# Side-chain changes in a minibinder against a Burkholderiales nuclease

Target, a nuclease from Burkholderiales (possibly a single domain): MAALVWPAASHAWPARVQRVADGDTVWVQRLHITAPPGKPQLVRLQGIDAPEGCQAGGDAATQALRARVLNEVVELTPLGDDVHGRLLARVHLGGHDVGRDLVLQGLAWSYRYKGDPGPYAAEEAAARQARRGLFAAGAPEPQPPRAFRQQHGRCVYQHGHPQQRP

Starting minibinder: MSEEELREALQAIYDEFMENMRKAQKVLEDFLEKVFNGGGEGVSEEEIREFFKNSFQNLIDHTKYFFYRVEAALQ

In silico complex, binder last:
Amino acid sequence: MAALVWPAASHAWPARVQRVADGDTVWVQRLHITAPPGKPQLVRLQGIDAPEGCQAGGDAATQALRARVLNEVVELTPLGDDVHGRLLARVHLGGHDVGRDLVLQGLAWSYRYKGDPGPYAAEEAAARQARRGLFAAGAPEPQPPRAFRQQHGRCVYQHGHPQQRP
Amino acid sequence: MSEEELREALQAIYDEFMENMRKAQKVLEDFLEKVFNGGGEGVSEEEIREFFKNSFQNLIDHTKYFFYRVEAALQ
């Protein structure tokens, strides 16, 4: 009884991934045993920055995340809401940090902020050295997603497919 | 994590899972009582189908979660 109140039950909670929106954003439904599933909640993976869906590398990142987590049960460690009302969370599948694995595979960057290289700088460096994904030989590395969005605006979705704005 | 801490974590994980299974059993029993003993306006075929679909998915999801919690504790 008492042990159940205090220990590892901190802030993490389980959810099924109902839909993958792009390479760092998913829709989840929190697990309930006695009630029908609730309305899906939009979650952004903390610590990574994936290409926009309509940006070079975006489809690969989206498909890789989908293949990994769609319809799986993940553990979310919430870190707050972003300015757009999305839940910002660290996402684990079977104890493995999903965001870390995406960066290690070269499918996303470690999230940089004001000189801080972010939580996955080492994984990004490893992916770059191994020429994985975004860092593959034969093509220039895509621009950071924020710069892409500033230049091209947000993606427009037609029939579920992301397109750059005209 | 110490051996004692691991044992406590596994016990907590198991206890939570078993509590969820007990709740699932209770929910199932209550629904079946409604179907067989409800009288008047019974439960529609669509309601029955939806109930079992959701219940089965919930059991699958909680079983996956239990397994993943154990994996995480073992590192």

All structures and binding effects described here were computed rather than measured.

## A24R and D61A

All told, the A24R/D61A mutant was predicted to bind far more weakly than its parent, the starting design, which was retained. Binder Ala24 had rested against target Ile33, while binder Asp61 had contacted target Leu31 and Val73 and formed a salt bridge with Arg16. The mutant could not be placed reliably. Crowding at position 24 and loss of the charge pair were both plausible causes.

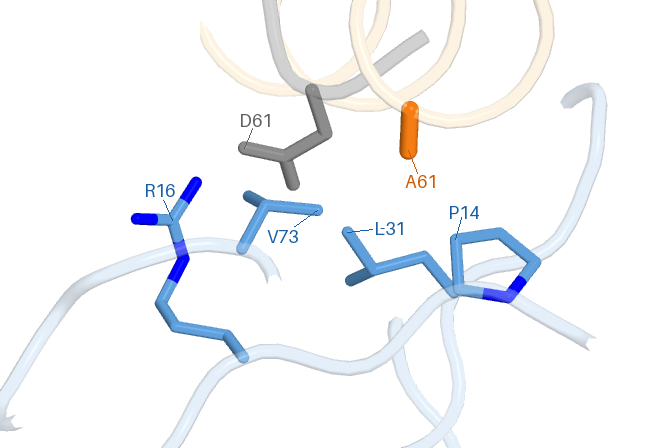
D61A, with the old side chain in gray, the new one in orange, and target Pro14, Arg16, Leu31 and Val73 in blue. Only one of the repeated predictions is pictured each time, with dashes for its possible hydrogen bonds; some don't hold up in repeat predictions, and the text doesn't count them.

## N20D, S55R and E71K

For N20D/S55R/E71K, the computed result was a gain in binding, and this mutant became the parent. Binder Ser55 had lacked a stable partner, whereas the longer Arg55 donated a hydrogen bond to the backbone of target Ile33. Binder Asp20 packed against the same isoleucine, which Asn20 had only grazed, and Lys71 gave up a marginal contact with target Gly94. Closer engagement of Ile33 probably helped, although no change was isolated.

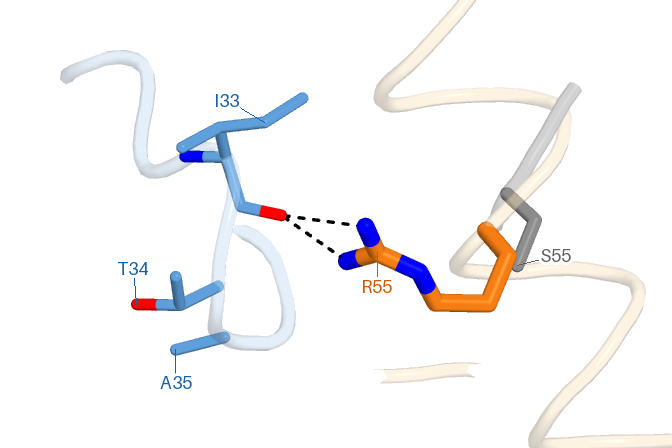
S55R beside target Ile33, Thr34 and Ala35.

## N54I and Y68H

With N54I and Y68H, predicted affinity held about steady, and the parent was kept. Binder His68 preserved the tyrosine's hydrogen bond to target Glu72 and its packing against Leu93 and Gly94, suggesting that a smaller polar ring could serve similarly. Binder residue 54 switched from target Pro37 to Pro36, and binder Tyr65 stopped packing against target Glu75.

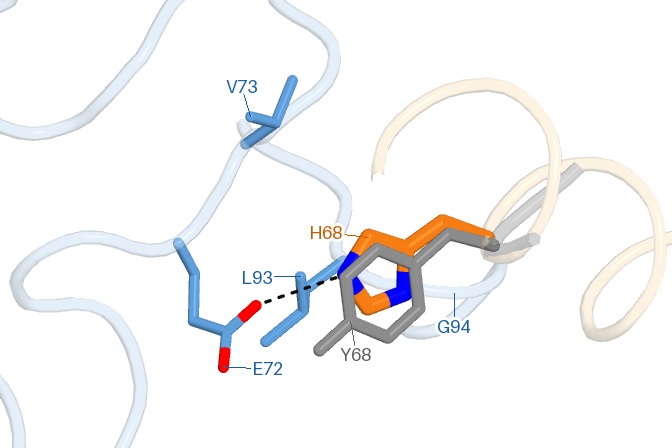
Y68H with target Glu72, Val73, Leu93 and Gly94.

## R55S and H62Q

Overall, the R55S/H62Q mutant was modelled as binding far more weakly than the parent and was discarded. Binder Arg55 and His62 had each hydrogen-bonded to the backbone of target Ile33, and neither replacement did so. Gln62 still touched Ile33 but not target Leu31, and binder Asn58 lost its bond to the backbone of target Ala35. The changes appeared jointly to loosen the hold on this target loop.

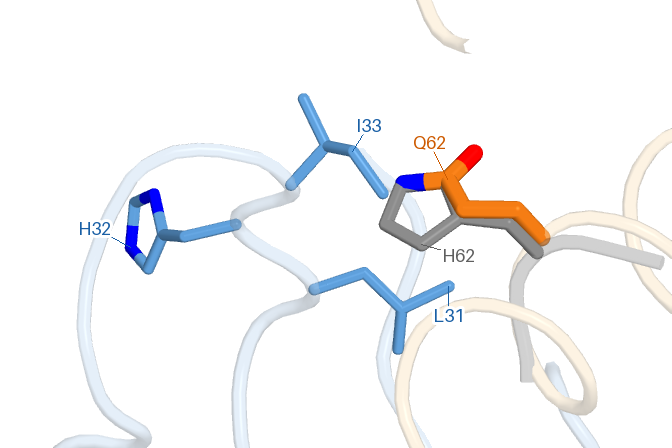
H62Q against target Leu31, His32 and Ile33.

## F56A and Y65L

Computed binding for F56A/Y65L showed a gain over the parent, and both changes were carried forward. Binder Leu65 gave up the tyrosine's contacts with target Glu75 but added Leu31 to its nonpolar partners, Pro14 and Val73. Binder Arg69 now formed a salt bridge with Glu75, although Arg55 lost its backbone bond. Position 56 had no stable target contact before or after. The likely benefit was a division of labour, with leucine covering the hydrophobic patch and arginine meeting the charge.

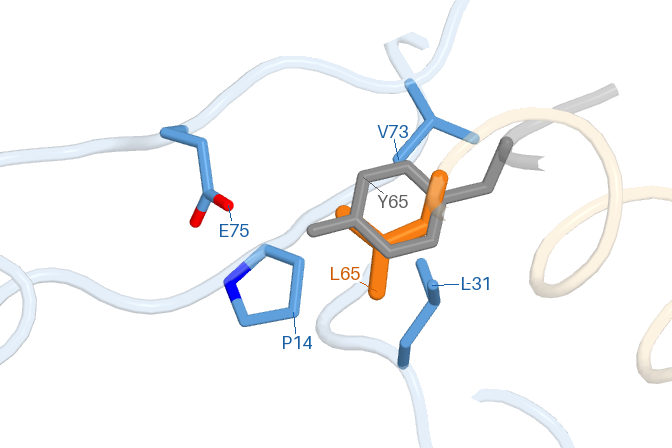
Y65L among target Pro14, Leu31, Val73 and Glu75.

## D20T and L65F

When the binder carried D20T and L65F, its predicted affinity fell sharply, so the parent stood. Binder Thr20 maintained contact with target Ile33. Binder Phe65 kept target Pro14 and Val73 but traded Leu31 for Glu75. Although binder Arg55 regained its backbone bond, Asn54 and Asn58 lost contacts with the target stretch from Ala35 to Pro37. The rigid ring may have fitted less well than leucine, but an effect of D20T could not be excluded.

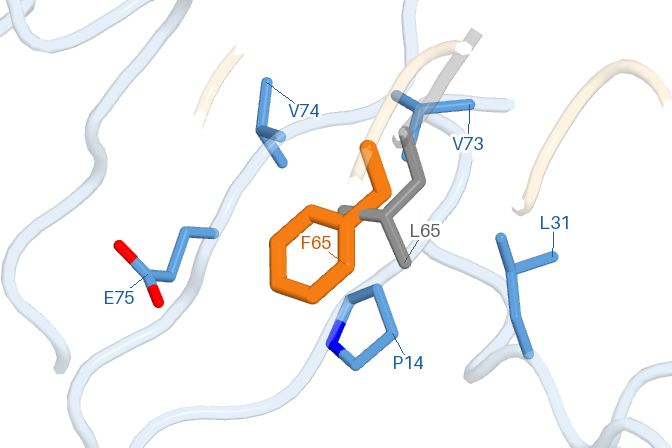
L65F with target Pro14, Leu31, Val73 and Glu75.

## D20A and L65M

The D20A/L65M mutant was predicted to bind much more weakly than the parent and was set aside. Binder Asp20 had lain against target Ile33, and binder Leu65 against target Pro14, Leu31 and Val73. No dependable pose emerged to show what replaced these contacts. Alanine offers less surface and methionine is more flexible than leucine, so either might have contributed.

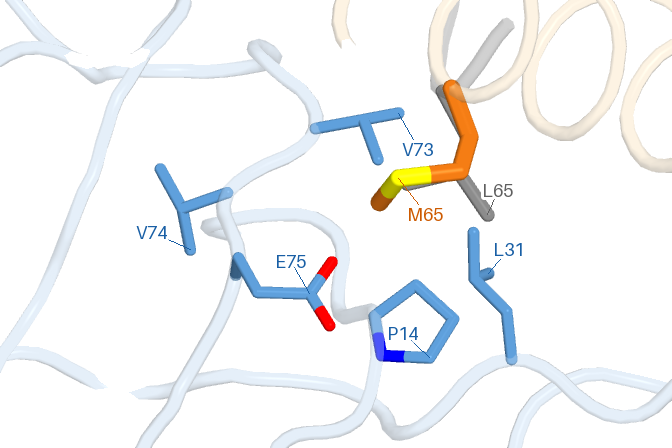
L65M near target Pro14, Leu31, Val73 and Glu75.

## E8K, N58S and H62Y

For E8K/N58S/H62Y, the predicted result was approximate parity with the parent, which was retained. Binder Tyr62 packed along target Leu31, His32 and Ile33 and hydrogen-bonded to their backbone. The shorter binder Ser58, however, lost the asparagine's bonds to the backbone of target His32 and Ala35, and binder Asn54 left target Pro36 and Pro37. Binder Lys8 made no lasting contact. Gains and losses along the loop may have cancelled.

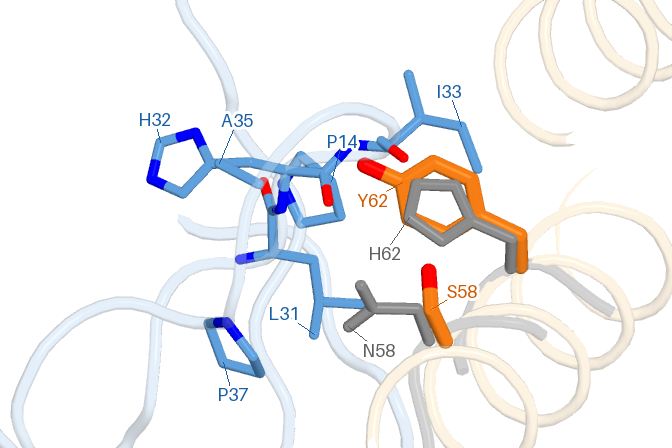
H62Y and N58S with target Leu31, His32, Ile33 and Ala35.

## I13A, Q57F and Y68R

With I13A, Q57F and Y68R, expected affinity dropped far below the parent's, and none was kept. Binder Arg68 replaced a hydrogen bond to target Glu72 with a salt bridge and still touched Leu93 and Gly94. Binder Phe57 lost the glutamine's packing against target Arg16. Binder position 13 lay outside the interface, where truncation might have disturbed packing between the helices. The contacts alone did not explain so large a loss.

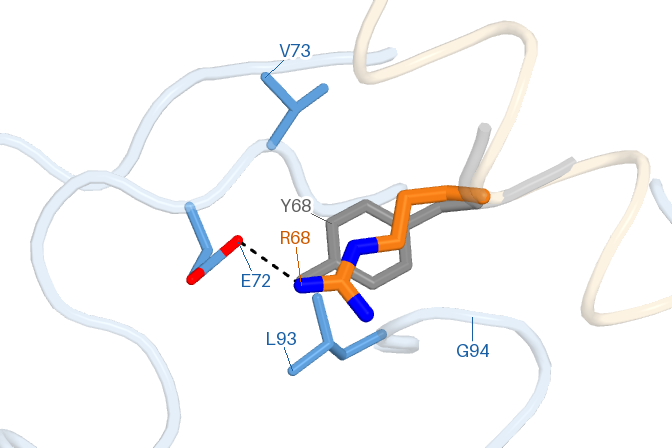
Y68R beside target Glu72, Val73, Leu93 and Gly94.

## K23F and L65M

All told, K23F/L65M bound far more weakly than the parent in the prediction and was dropped. Binder Lys23 had lain along target Ile33 and Thr34, and binder Leu65 had covered the hydrophobic patch. The mutant's placement was uncertain. Methionine at position 65 had now accompanied two large losses, which cast suspicion on it without clearing K23F.

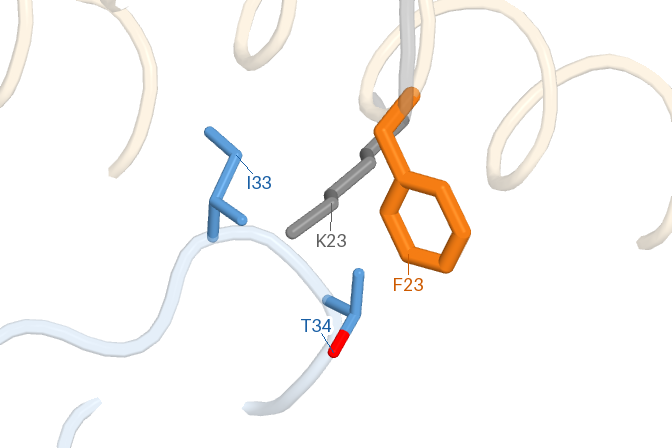
K23F near target Ile33 and Thr34, with the mutant laid onto the parent's pose.

## K23T and H62L

The binding calculation for K23T/H62L returned a large loss, leaving the parent in place. Binder Lys23 and His62 had both contacted target Ile33, one from each helix, and the mutant had no reliable binding mode. Threonine lacks the reach of lysine, and leucine lacks the flat, polar ring of histidine, so support for the target loop may have failed at either position.

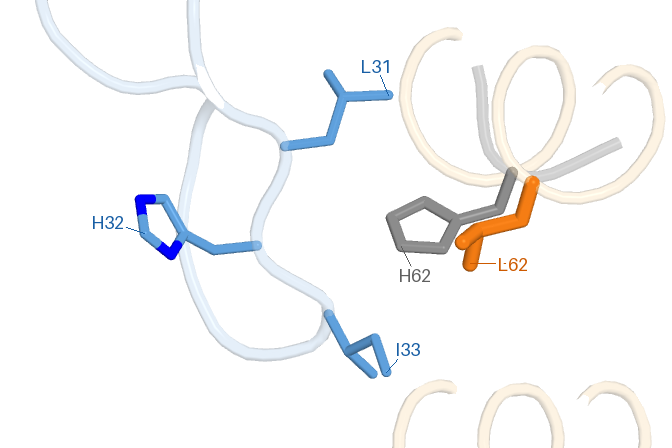
H62L with target Leu31, His32 and Ile33.

## N54D and Y68N

With N54D and Y68N, predicted affinity rose, and this mutant became the parent. Binder Asn68 gave up target Glu72 and Leu93, kept Gly94, and hydrogen-bonded to the backbone of Val73. Binder Gln75 and Arg55 gained bonds to the backbone of target Gly95 and Ile33, respectively. Meanwhile, binder Asp54 left target Pro36 and Pro37, and binder His62 and Leu65 left target Leu31. The small amide at position 68 may have let the helix settle against the target strand, though N54D could also have contributed.

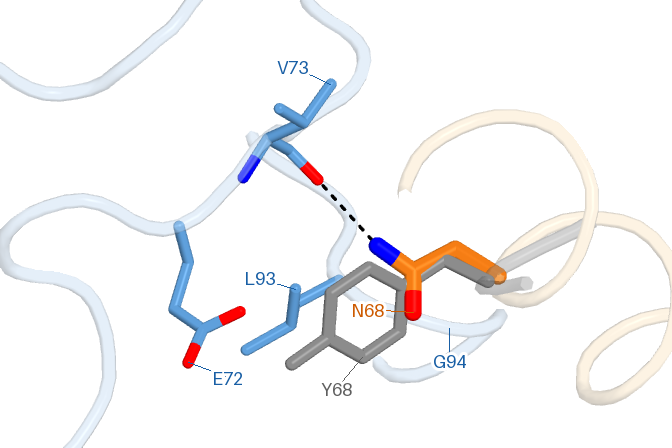
Y68N against target Glu72, Val73, Leu93 and Gly94.

## L65Y and R69K

The L65Y/R69K mutant was modelled as binding more weakly than the new parent and was not adopted. Binder Tyr65 hydrogen-bonded to target Glu75, as in the starting design, but binder Lys69 reproduced neither the arginine's salt bridge nor its packing against that glutamate. Positive charge alone seemed insufficient to hold Glu75, at least with tyrosine nearby.

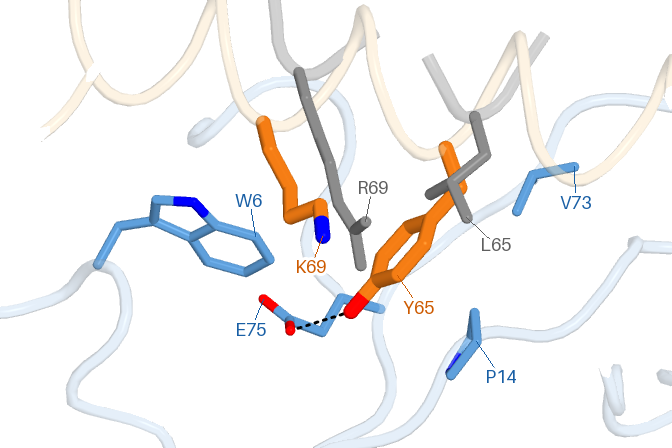
L65Y and R69K with target Trp6, Pro14, Val73 and Glu75.

## M21L and R69H

For M21L/R69H, the computed outcome was a loss of binding relative to the parent, which was kept. Binder His69 offered target Glu75 a hydrogen bond in place of the arginine's salt bridge and packing. Binder Met21 had only brushed target Ile33, and Leu21 made no persistent contact. The shorter, mostly neutral histidine was therefore the likelier cause.

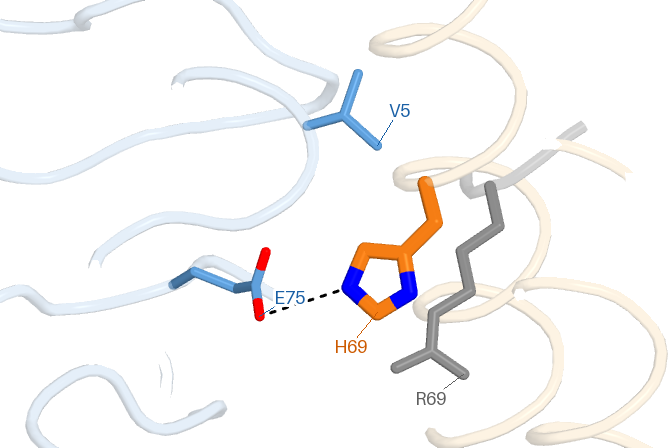
R69H near target Val5 and Glu75.

## R55K and Q75S

When the binder carried R55K and Q75S, its predicted affinity fell, and the parent remained. Binder Lys55 preserved the hydrogen bond to the backbone of target Ile33. At the binder's C terminus, Ser75 lost the glutamine's packing and backbone bond at target Gly95. Serine was probably too short, although a cost from the lysine remained possible.

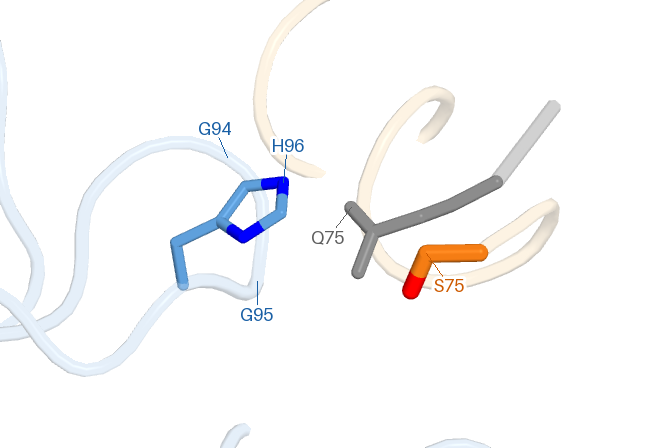
Q75S beside target Gly94, Gly95 and His96.

## A24L and R69V

Overall, A24L/R69V was predicted to bind far more weakly than the parent and was discarded. Binder Leu24 still touched target Ile33, but binder Val69 met target Trp6 instead of pairing with Glu75. The binder shifted, and its Arg55 and Gln75 lost their bonds to the target backbone. Added bulk at position 24, the missing salt bridge, or both could have displaced it.

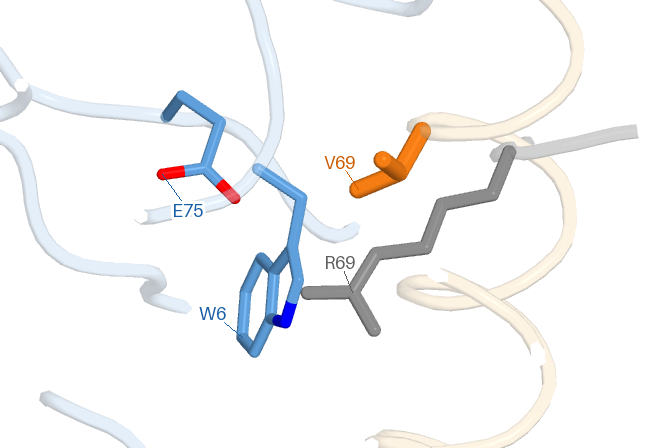
R69V with target Trp6 and Glu75.

## D61Y and K64T

Modelled binding for D61Y/K64T showed a loss against the parent, so neither change was kept. Binder Tyr61 maintained packing against target Arg16, Leu31 and Val73, but the salt bridge to Arg16 became a hydrogen bond. Binder Thr64 still touched Val73 but lacked the lysine's bond to the backbone of target Asn71. New loop bonds from binder Asn58 and His62 apparently did not compensate.

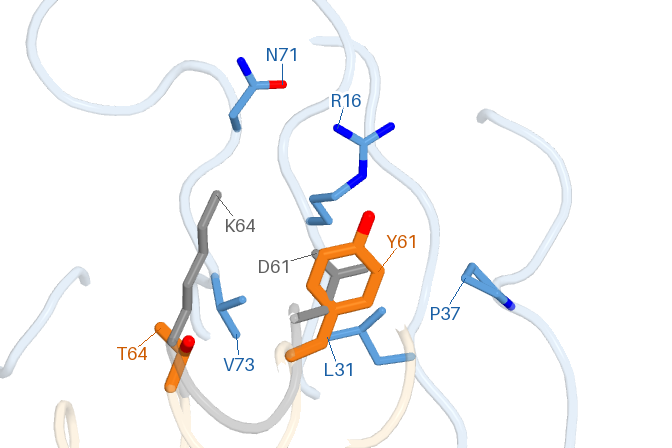
D61Y and K64T among target Arg16, Leu31, Asn71 and Val73.

## D20M, N68W and A72K

With D20M, N68W and A72K, expected affinity fell steeply, and the parent was retained. Binder Asp20 had contacted target Ile33, binder Asn68 had bonded to the backbone of target Val73, and binder Ala72 had skimmed target Gly94 and Gly95. The mutant could not be positioned with confidence, so crowding by the larger side chains near these glycines remained a conjecture.

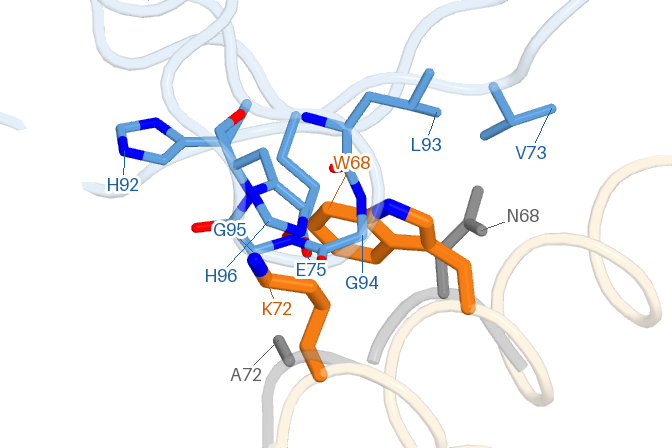
N68W and A72K near target Val73, Leu93, Gly94 and Gly95, with the mutant laid onto the parent's pose.

## Final design and target preferences

The best design was the N54D/Y68N mutant, which carried N20D, N54D, S55R, F56A, Y65L, Y68N and E71K relative to the start. It was predicted to bind far more strongly than the starting design, with a confidently modelled interface.

Final sequence: MSEEELREALQAIYDEFMEDMRKAQKVLEDFLEKVFNGGGEGVSEEEIREFFKDRAQNLIDHTKLFFNRVKAALQ

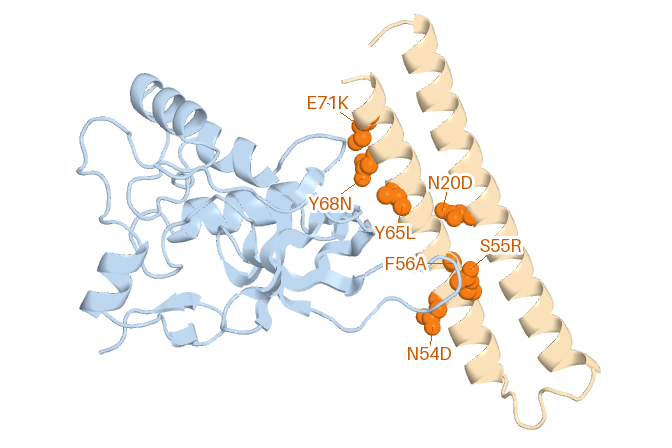
The final complex, with the target in pale blue, the binder in pale orange, and side chains that differ from the start as orange spheres.

Because changes always came in combination, preferences at single positions were inferred. At the target loop around Ile33, the predictions favored packing from binder Asp20, Lys23, a small Ala24 and Val27, with backbone hydrogen bonds from Asn58 and a long donor such as Arg55. A polar aromatic ring seemed to suit binder position 62, where histidine was retained and tyrosine tolerated.

Across the target strands, the predictions favored a branched aliphatic binder Leu65 on target Pro14 and Val73, flanked by salt bridges from binder Asp61 to target Arg16 and from binder Arg69 to target Glu75. They also favored polar side chains able to reach exposed backbone: binder Lys64, Asn68 and Gln75 met target Asn71, Val73 and Gly95, respectively.

The binder changes to avoid, on these predictions, were added bulk at position 24, loss of the acid at 61, glutamine or leucine at 62, methionine or an aromatic ring at 65, arginine or tryptophan at 68, and replacement of Arg69.